The chemical problem on this nitroreductase from a Chloroflexota bacterium is one of mixed surfaces. Aliphatic and aromatic side chains lie among polar loops and exposed backbone, so a binder must cover greasy patches while replacing the hydrogen bonds of the water it displaces. All structures and binding outcomes here come from computational prediction, and none has been measured.

Target sequence: MFTIADIFTGRYKLIRFFSKFHLFILKKFNNKYLNNLLGIPVLVLITIGRKSNVKRFAPLVYFNIDNSYIIVASNGGNPNDPNWYKNLICKDTVSINISGKEFECSYEILKNDYRTKIWTEIIKIYPKYTEYQKLSKRIIPLIKLNKI

Starting nanobody: EVQLVESGGGLVQPGGSLRLSCAASGVTYDDYVMGWFRQAPGKGREFVATHSFLMNRARTNYADSVKGRFTISRDNAGNSVYLQMNSLRAEDTAVYYCLFLAIRDVGSLTGYAYWGQGTQVTVSS

A model of the two together, with the target as the first chain:
């Protein structure tokens, strides 16, 4: 069995190694397994790498608000946007996998008063995002996904 | 650094019971998952039961194969998690591993994973 006990030896490897662990789980199990393991709603965002032109898989927690799936490009408070977001904005549509089924989606990057409303709801669920907003020194994108 | 010590494995008859313990030491995290995976010979590691505290909410989660038979619990006074395994079957024979996931960013599900060394559970008639 592959263990990830060596993650702790290099702080920069920790994010990359954990991402590989999630990718391994998703390749072997659908996001229903991740939902069951974690007890929270997870989707897999499927983008095309902007440089590589190959499919990229990003398991993300999503929020159900206003009958929509909302994902947050927090990148853990990193001042740079996550790669999945950079890939997303290069295309007009994106695919998601929820419960083992793939759907094509349009997306909306939330702005102005509506972003503020949705952000307020999200931070009630997960207050740690207020700290990430301070650390990132950027406006963390909120993305509304709509099944086509 | 989180360190995990499992105990409570052994040999038991079908229909019997065992209680596994996992003592954690180290750091505390705002968001985490702690629980049990198992690995039978020649198979991959599979999820069994977890206690998660994610996005300010505690949850218990079970694989379908163990629901109603296994119960995960946690000692709030200490850093231990327990797996009560009842109505054991031959297919429950495996090495059981304690897992601690220290989550840094819930949105992207990134962080650190720590595994125990495992404890053998053998169910045989």
């Amino acid at each position: 069995m592959f263990t990830i006990a060596d993650i702790f030896t290099g702080r920069y490897k920790l994010i990359r190694f954990f991402s590989k662990f999630h990718l391994f789980i998703l390749k072997k199990f659908n996001n229903k397994y991740l939902n069951n393991l974690l007890g929270i709603p997870v989707l897999v965002l499927i983008t095309i790498g902007r440089k590589s032109n190959v499919k990229r898989f990003a398991p993300l927690v999503y929020f159900n608000i206003d009958n929509s799936y909302i994902i947050v490009a927090s990148n853990g408070g990193n001042p740079n946007d996550p790669n999945w977001y950079k890939n997303l904005i290069c295309k007009d549509t994106v695919s998601i996998n929820i419960s083992g089924k793939e759907f094509e989606c349009s997306y909306e990057i939330l702005k102005n008063d509506y972003r503020t409303k949705i952000w307020t709801e999200i931070i009630k669920i997960y207050p740690k995002y207020t700290e990430y907003q301070k650390l990132s020194k950027r406006i963390i994108p909120l993305i509304k996904l709509n099944k086509i | 650094e989180v360190q995990l010590v499992e105990s409570g494995g052994g040999l038991v008859q079908p229909g019997g019971s065992l209680r596994l313990s996992c003592a954690a030491s180290g750091v505390t995290y705002d968001d985490y998952v702690m629980g049990w995976f198992r690995q039978a010979p020649g198979k991959g590691r599979e999820f069994v039961a977890t206690h998660s505290f994610l996005m300010n909410r505690a949850r218990t989660n079970y694989a379908d194969s163990v629901k109603g038979r296994f119960t995960i619990s946690r000692d709030n006074a200490g850093n231990s998690v327990y797996l009560q395994m009842n109505s054991l079957r031959a297919e429950d024979t495996a090495v059981y591993y304690c897992l601690f996931l220290a989550i840094r960013d819930v949105g992207s599900l990134t962080g650190y994973a720590y595994w125990g060394q495992g404890t053998q559970v053998t169910v045989s008639s």

Numbering is sequential along each chain and follows no antibody scheme. Mutations are always in the binder.

## Design 1

The starting nanobody receives p.Thr50Phe in CDR2 and p.Gly107Ser in CDR3. Thr50 hydrogen-bonds to the backbone of target Leu37, and Gly107 pairs backbone to backbone with target Val61.

The design is predicted to bind more tightly, and both mutations carry forward. In a shifted pose, Phe50 lies against target Phe8, Leu37 and Leu38. Ser107 keeps the pairing and adds hydrogen bonds to target Ser74, Tyr129 and the Val72 backbone. Either change could explain the gain.

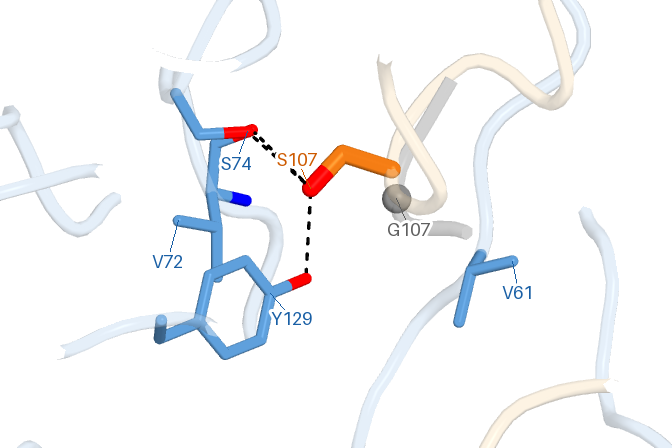
The p.Gly107Ser site, old residue gray and new orange, with target Val61, Val72, Ser74 and Tyr129 in blue. Here and below, any dashes link polar atoms that lie close in one sampled model; only those that persist from model to model count as bonds in the text.

## Design 2

Here p.Arg57Lys in CDR2 accompanies p.Thr110Arg in CDR3. Arg57 grazes target Gly39 and Ile40, while Thr110 rests on target Met1 and Thr3.

The ranking is essentially unchanged, and neither mutation is kept. Lys57 only brushes target Gly39, and Arg110 target His22, suggesting that these positions contribute little in this pose.

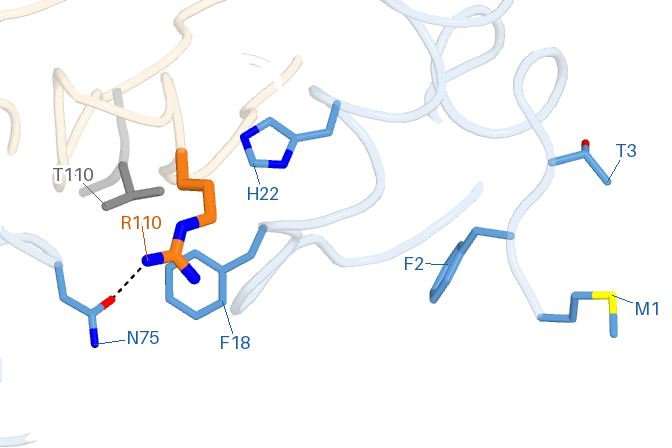
The p.Thr110Arg site with target Met1, Thr3 and His22.

## Design 3

The mutations are p.Asp31Lys in CDR1 and p.Leu101Thr in CDR3. Asp31 touches and hydrogen-bonds to target Tyr126; Leu101 skims target Ile4 and Ile7.

This design ranks lower than the best design so far. Lys31 loses the hydrogen bond and sits near target Lys128, while Thr101 finds no stable partner. Charge repulsion is a plausible cause, though it is not tested alone.

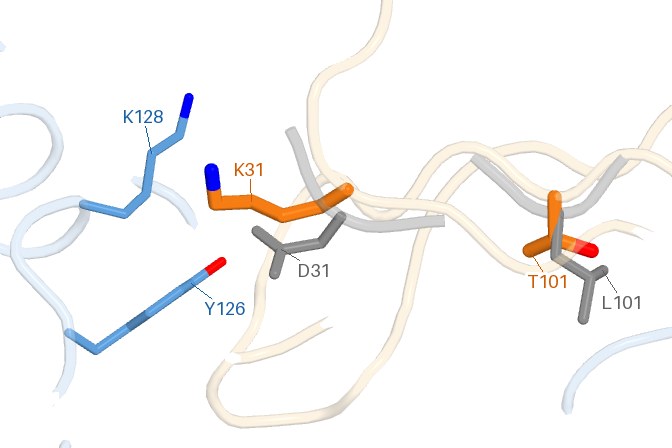
The p.Asp31Lys and p.Leu101Thr sites with target Tyr126 and Lys128, the old binder overlaid on the new pose.

## Design 4

With p.Ser107Asp, a carboxylate replaces the hydroxyl that bonds into the target site formed by Val72, Ser74 and Tyr129.

Predicted binding holds level, and Ser107 stays. Asp107 bonds to target Ser74, Tyr129 and the backbone of Ser74 and Asn75, but binder Asp105 loses its bond to Ser74. The gains and losses may cancel.

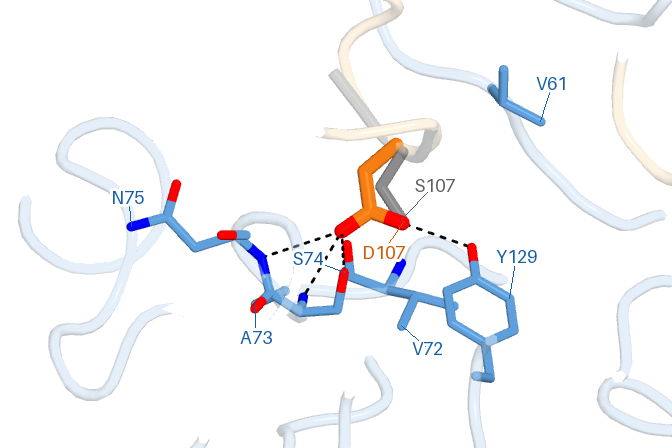
The p.Ser107Asp site with target Val61, Val72, Ser74, Asn75 and Tyr129.

## Design 5

Next, p.Asp31Asn neutralizes the partner of target Tyr126, and p.Gly111Ala adds a methyl to a CDR3 residue at the fringe of target Met1 and Phe2.

The result is predicted to bind much more weakly. Asn31 still bonds to Tyr126 and Ala111 grazes target Ile15, but the pose moves and the binder loses packing on target Phe8 and Ile4. Lost charge or lost glycine flexibility could be responsible.

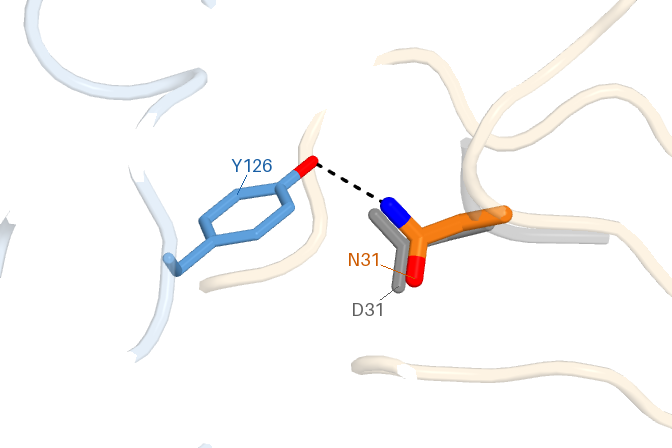
The p.Asp31Asn site with target Tyr126, the old binder overlaid on the new pose.

## Design 6

In CDR3, p.Leu109Gln replaces a leucine that nestles against target Ile4, Ile40 and Val61 and pairs with the Ile4 backbone.

It ranks far lower. Gln109 keeps the pairing and still touches Ile4 and Val61, but loses Ile40. Burying a polar amide among aliphatic side chains probably costs hydration that nothing repays.

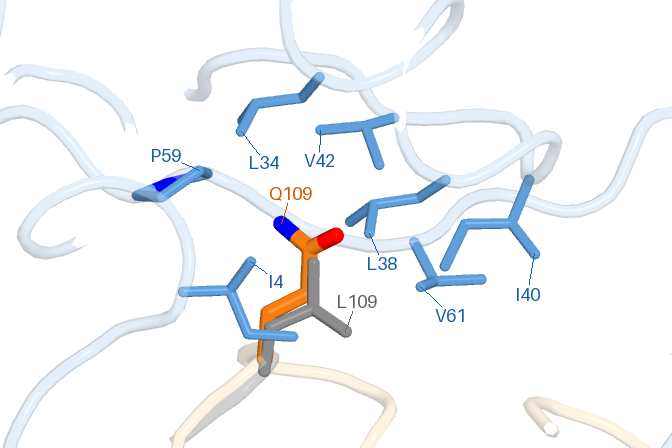
The p.Leu109Gln site with target Ile4, Leu38, Ile40 and Val61.

## Design 7

The mutation p.Leu54Trp enlarges a CDR2 side chain that lies on target Leu38 and Ile40.

The binder is predicted to bind more weakly. Trp54 touches Ile40 and target Val61 but leaves Leu38, and binder Arg59 loses its bond to the target Asn36 backbone. The indole may be too bulky to fit without disturbing its neighbors.

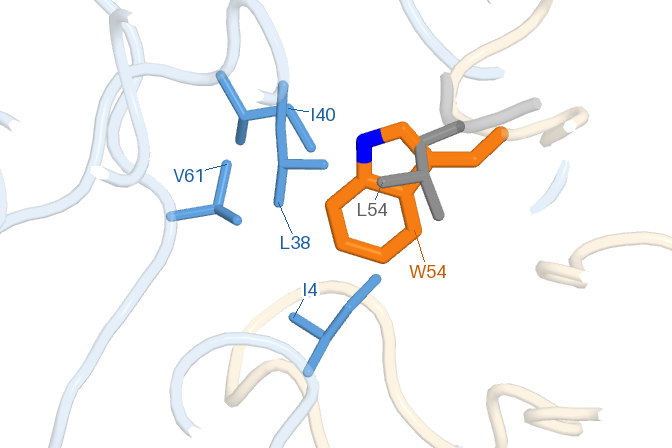
The p.Leu54Trp site with target Leu38, Ile40 and Val61.

## Design 8

Both p.Ile103Met and p.Tyr112Met fall in CDR3, where Ile103 contacts target Ile4 and Tyr112 contacts target Met1.

The design ranks about the same and is set aside. Each methionine retains its predecessor's partner, so these contacts seem to tolerate different hydrophobic shapes.

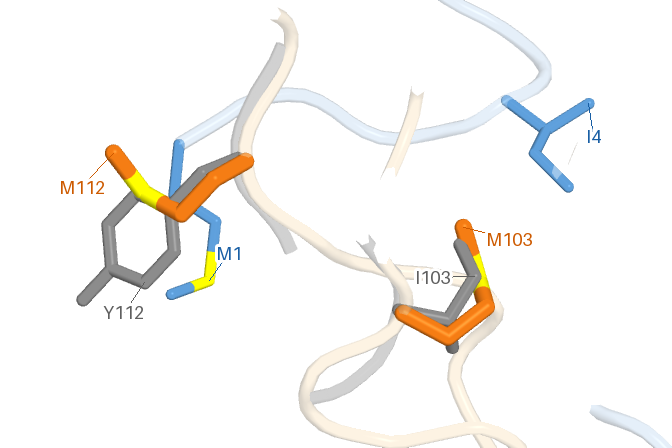
The p.Ile103Met and p.Tyr112Met sites with target Met1 and Ile4.

## Design 9

This design combines p.Leu109His and p.Thr110Val. Leu109 sits among target Ile4, Ile40 and Val61, and Thr110 against target Met1 and Thr3.

It ranks far lower, and the prediction settles on no reliable pose, so new contacts cannot be read. A polar residue at 109 is the suspect, as with glutamine, but the valine may contribute.

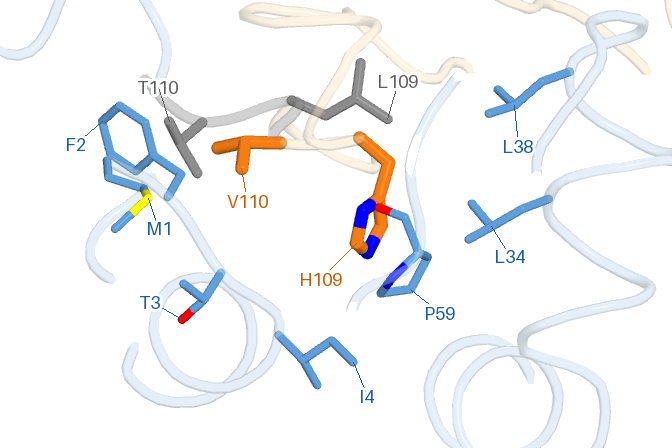
The p.Leu109His and p.Thr110Val sites with target Met1, Thr3, Ile4 and Leu38.

## Design 10

The reversion p.Phe50Thr comes with p.Ser108Asp in CDR3. Phe50 covers target Phe8, Leu37 and Leu38; Ser108 lightly meets target Thr3, Pro59 and Leu60.

The ranking hardly moves, so Phe50 and Ser108 remain. The pose shifts, Thr50 regains its bond to the Leu37 backbone, and Asp108 stays peripheral. This hints that Ser107 drove the gain in design 1, although Asp108 clouds the comparison.

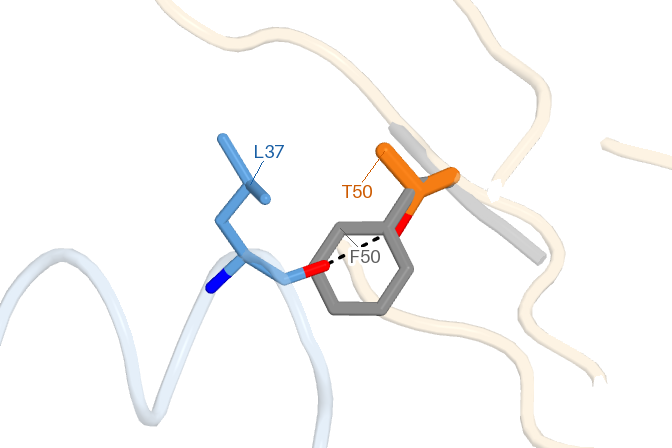
The p.Phe50Thr site with target Leu37, the old binder overlaid on the new pose.

## Design 11

With p.Ser107His, an imidazole replaces the hydroxyl held by target Ser74, Tyr129 and the Val72 backbone.

The design is predicted to bind far more weakly. His107 adds packing on target Leu60, Ile71 and Val72, but both it and binder Asp105 lose their bonds to Ser74. Since serine and aspartate fit, the ring probably crowds a site suited to small polar groups.

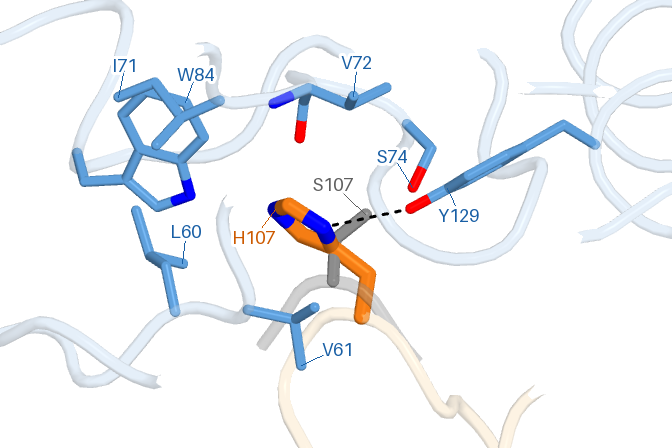
The p.Ser107His site with target Leu60, Ile71, Val72, Ser74 and Tyr129.

## Design 12

In CDR3, p.Asp105Ser shortens a residue that lies along target Asn75 and Gly76, bonding to target Ser74 and the Gly76 backbone.

This one ranks lower. The pose shifts, and Ser105 retains only the Gly76 bond. Serine apparently lacks the reach and the paired oxygens with which aspartate spans this loop.

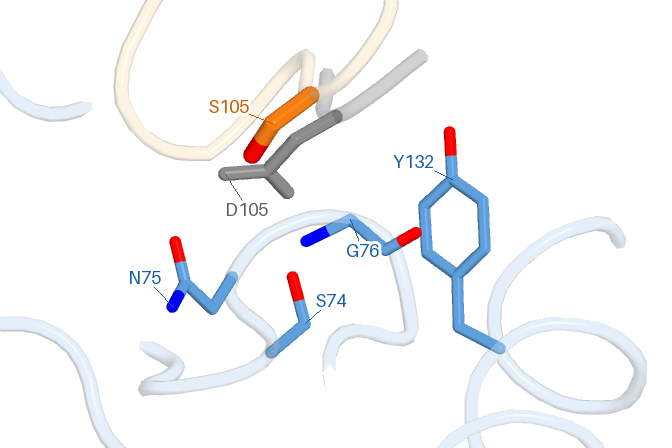
The p.Asp105Ser site with target Ser74, Asn75 and Gly76.

## Design 13

In CDR2, p.Arg59Trp replaces an arginine that bonds to the target Asn36 backbone and lies over target Leu38 and Gly39.

The design is predicted to bind more tightly and becomes the best design so far. Trp59 keeps the same contacts, while the pose shifts and binder Ser52 and Asn61 gain bonds to the target backbone at Leu38 and Asn36, respectively. A rigid indole may cover this uncharged loop better while still donating a hydrogen bond.

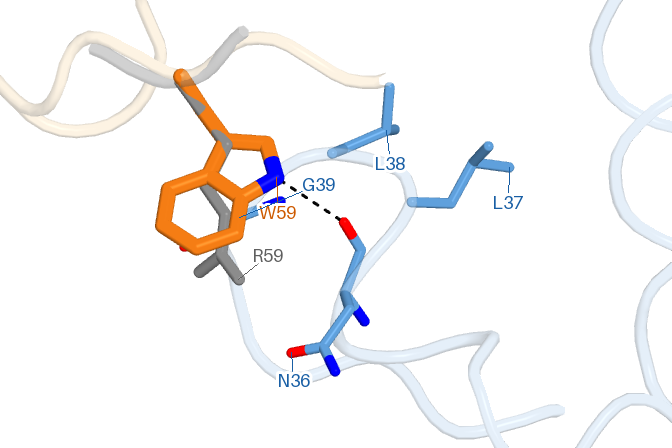
The p.Arg59Trp site with target Asn36, Leu38 and Gly39, the old binder overlaid on the new pose.

## Design 14

Now p.Leu54Val is paired with p.Leu101Tyr. Leu54 rests on target Leu38 and Ile40, whereas Leu101 has no consistent target contact.

The design ranks higher, and both mutations carry forward. The pose shifts again: Val54 keeps Ile40, and both Tyr101 and binder Val33 meet target Phe21. The new aromatic packing is a plausible source of the gain, but the smaller valine may also help.

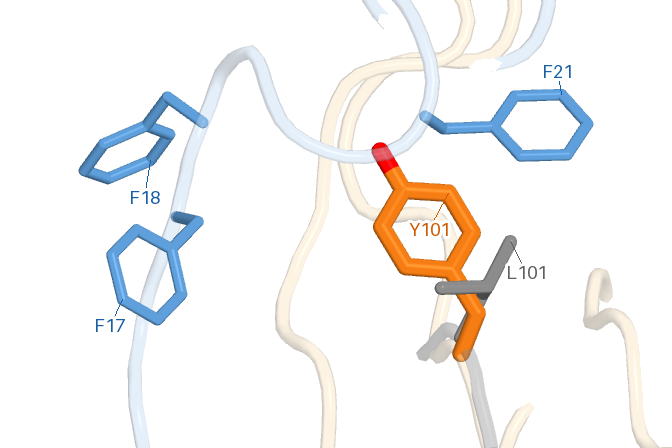
The p.Leu101Tyr site with target Phe17, Phe18 and Phe21.

## Design 15

The mutation p.Phe50Asp removes a ring that now lies against target Phe24, Leu37 and Leu38.

It is predicted to bind much more weakly. Asp50 merely grazes target Ala5, and in the altered pose binder Val33 loses target Phe21. A carboxylate is probably costly to bury in this greasy patch, where neutral threonine was tolerated earlier.

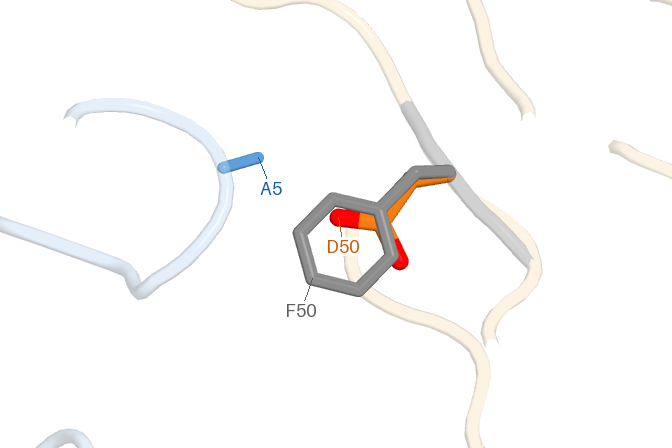
The p.Phe50Asp site with target Ala5, the old binder overlaid on the new pose.

## Design 16

In CDR2, p.Phe50Met joins p.Ser52Asp. Phe50 contacts target Phe24, Leu37 and Leu38, and Ser52 just reaches Leu38.

The pair ranks far lower. The pose shifts, Met50 holds only Leu37, and Asp52 presses on Leu38. Reduced packing, a charge against leucine, or both could explain the drop.

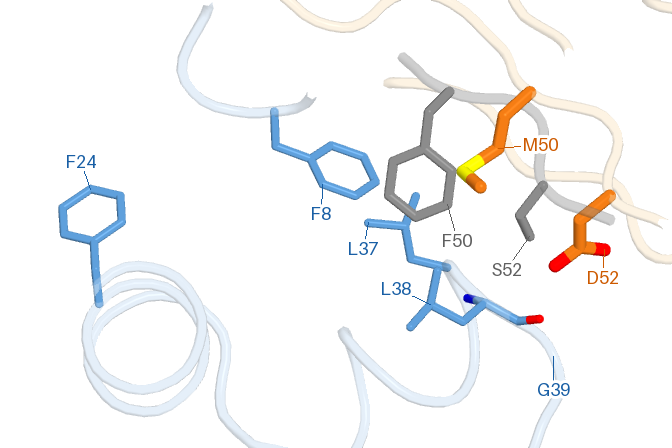
The p.Phe50Met and p.Ser52Asp sites with target Phe24, Leu37 and Leu38.

## The resulting nanobody

Design 14 is the best overall, carrying p.Thr50Phe, p.Leu54Val, p.Arg59Trp, p.Leu101Tyr and p.Gly107Ser. It ranks far higher than the start, with a confidently predicted interface.

Final sequence: EVQLVESGGGLVQPGGSLRLSCAASGVTYDDYVMGWFRQAPGKGREFVAFHSFVMNRAWTNYADSVKGRFTISRDNAGNSVYLQMNSLRAEDTAVYYCLFYAIRDVSSLTGYAYWGQGTQVTVSS

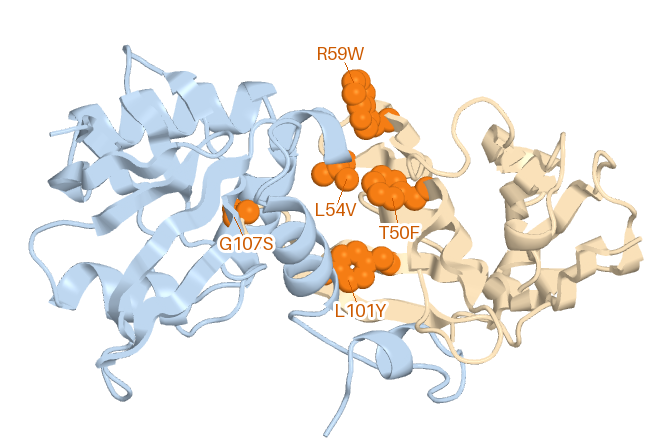
The final complex, target pale blue and binder pale orange, with side chains that differ from the start as orange spheres.

## What this target wants

The predictions favor a CDR3 with polar and nonpolar anchors. Binder Asp105 spans target Ser74 to Gly76, and a small polar residue at 107, serine or aspartate, bonds to target Ser74 and Tyr129 while its backbone pairs with Val61. Binder Leu109 supplies aliphatic packing, finally against target Ile25, Leu38, Val42 and Val61.

In CDR2, they favor tryptophan at 59 over the target's Asn36 to Gly39 loop, a modest aliphatic residue at 54 on target Ile40, and an uncharged residue at 50, where phenylalanine covers target Phe24, Leu37 and Leu38. Support for binder Tyr101 on target Phe21 and binder Asp31 by target Tyr126 comes only from paired mutations.

The predictions disfavor large rings at binder positions 54 and 107, polar residues at 109, serine at 105 and aspartate at 50. With less certainty, they also disfavor aspartate at 52 and a positive charge near target Lys128.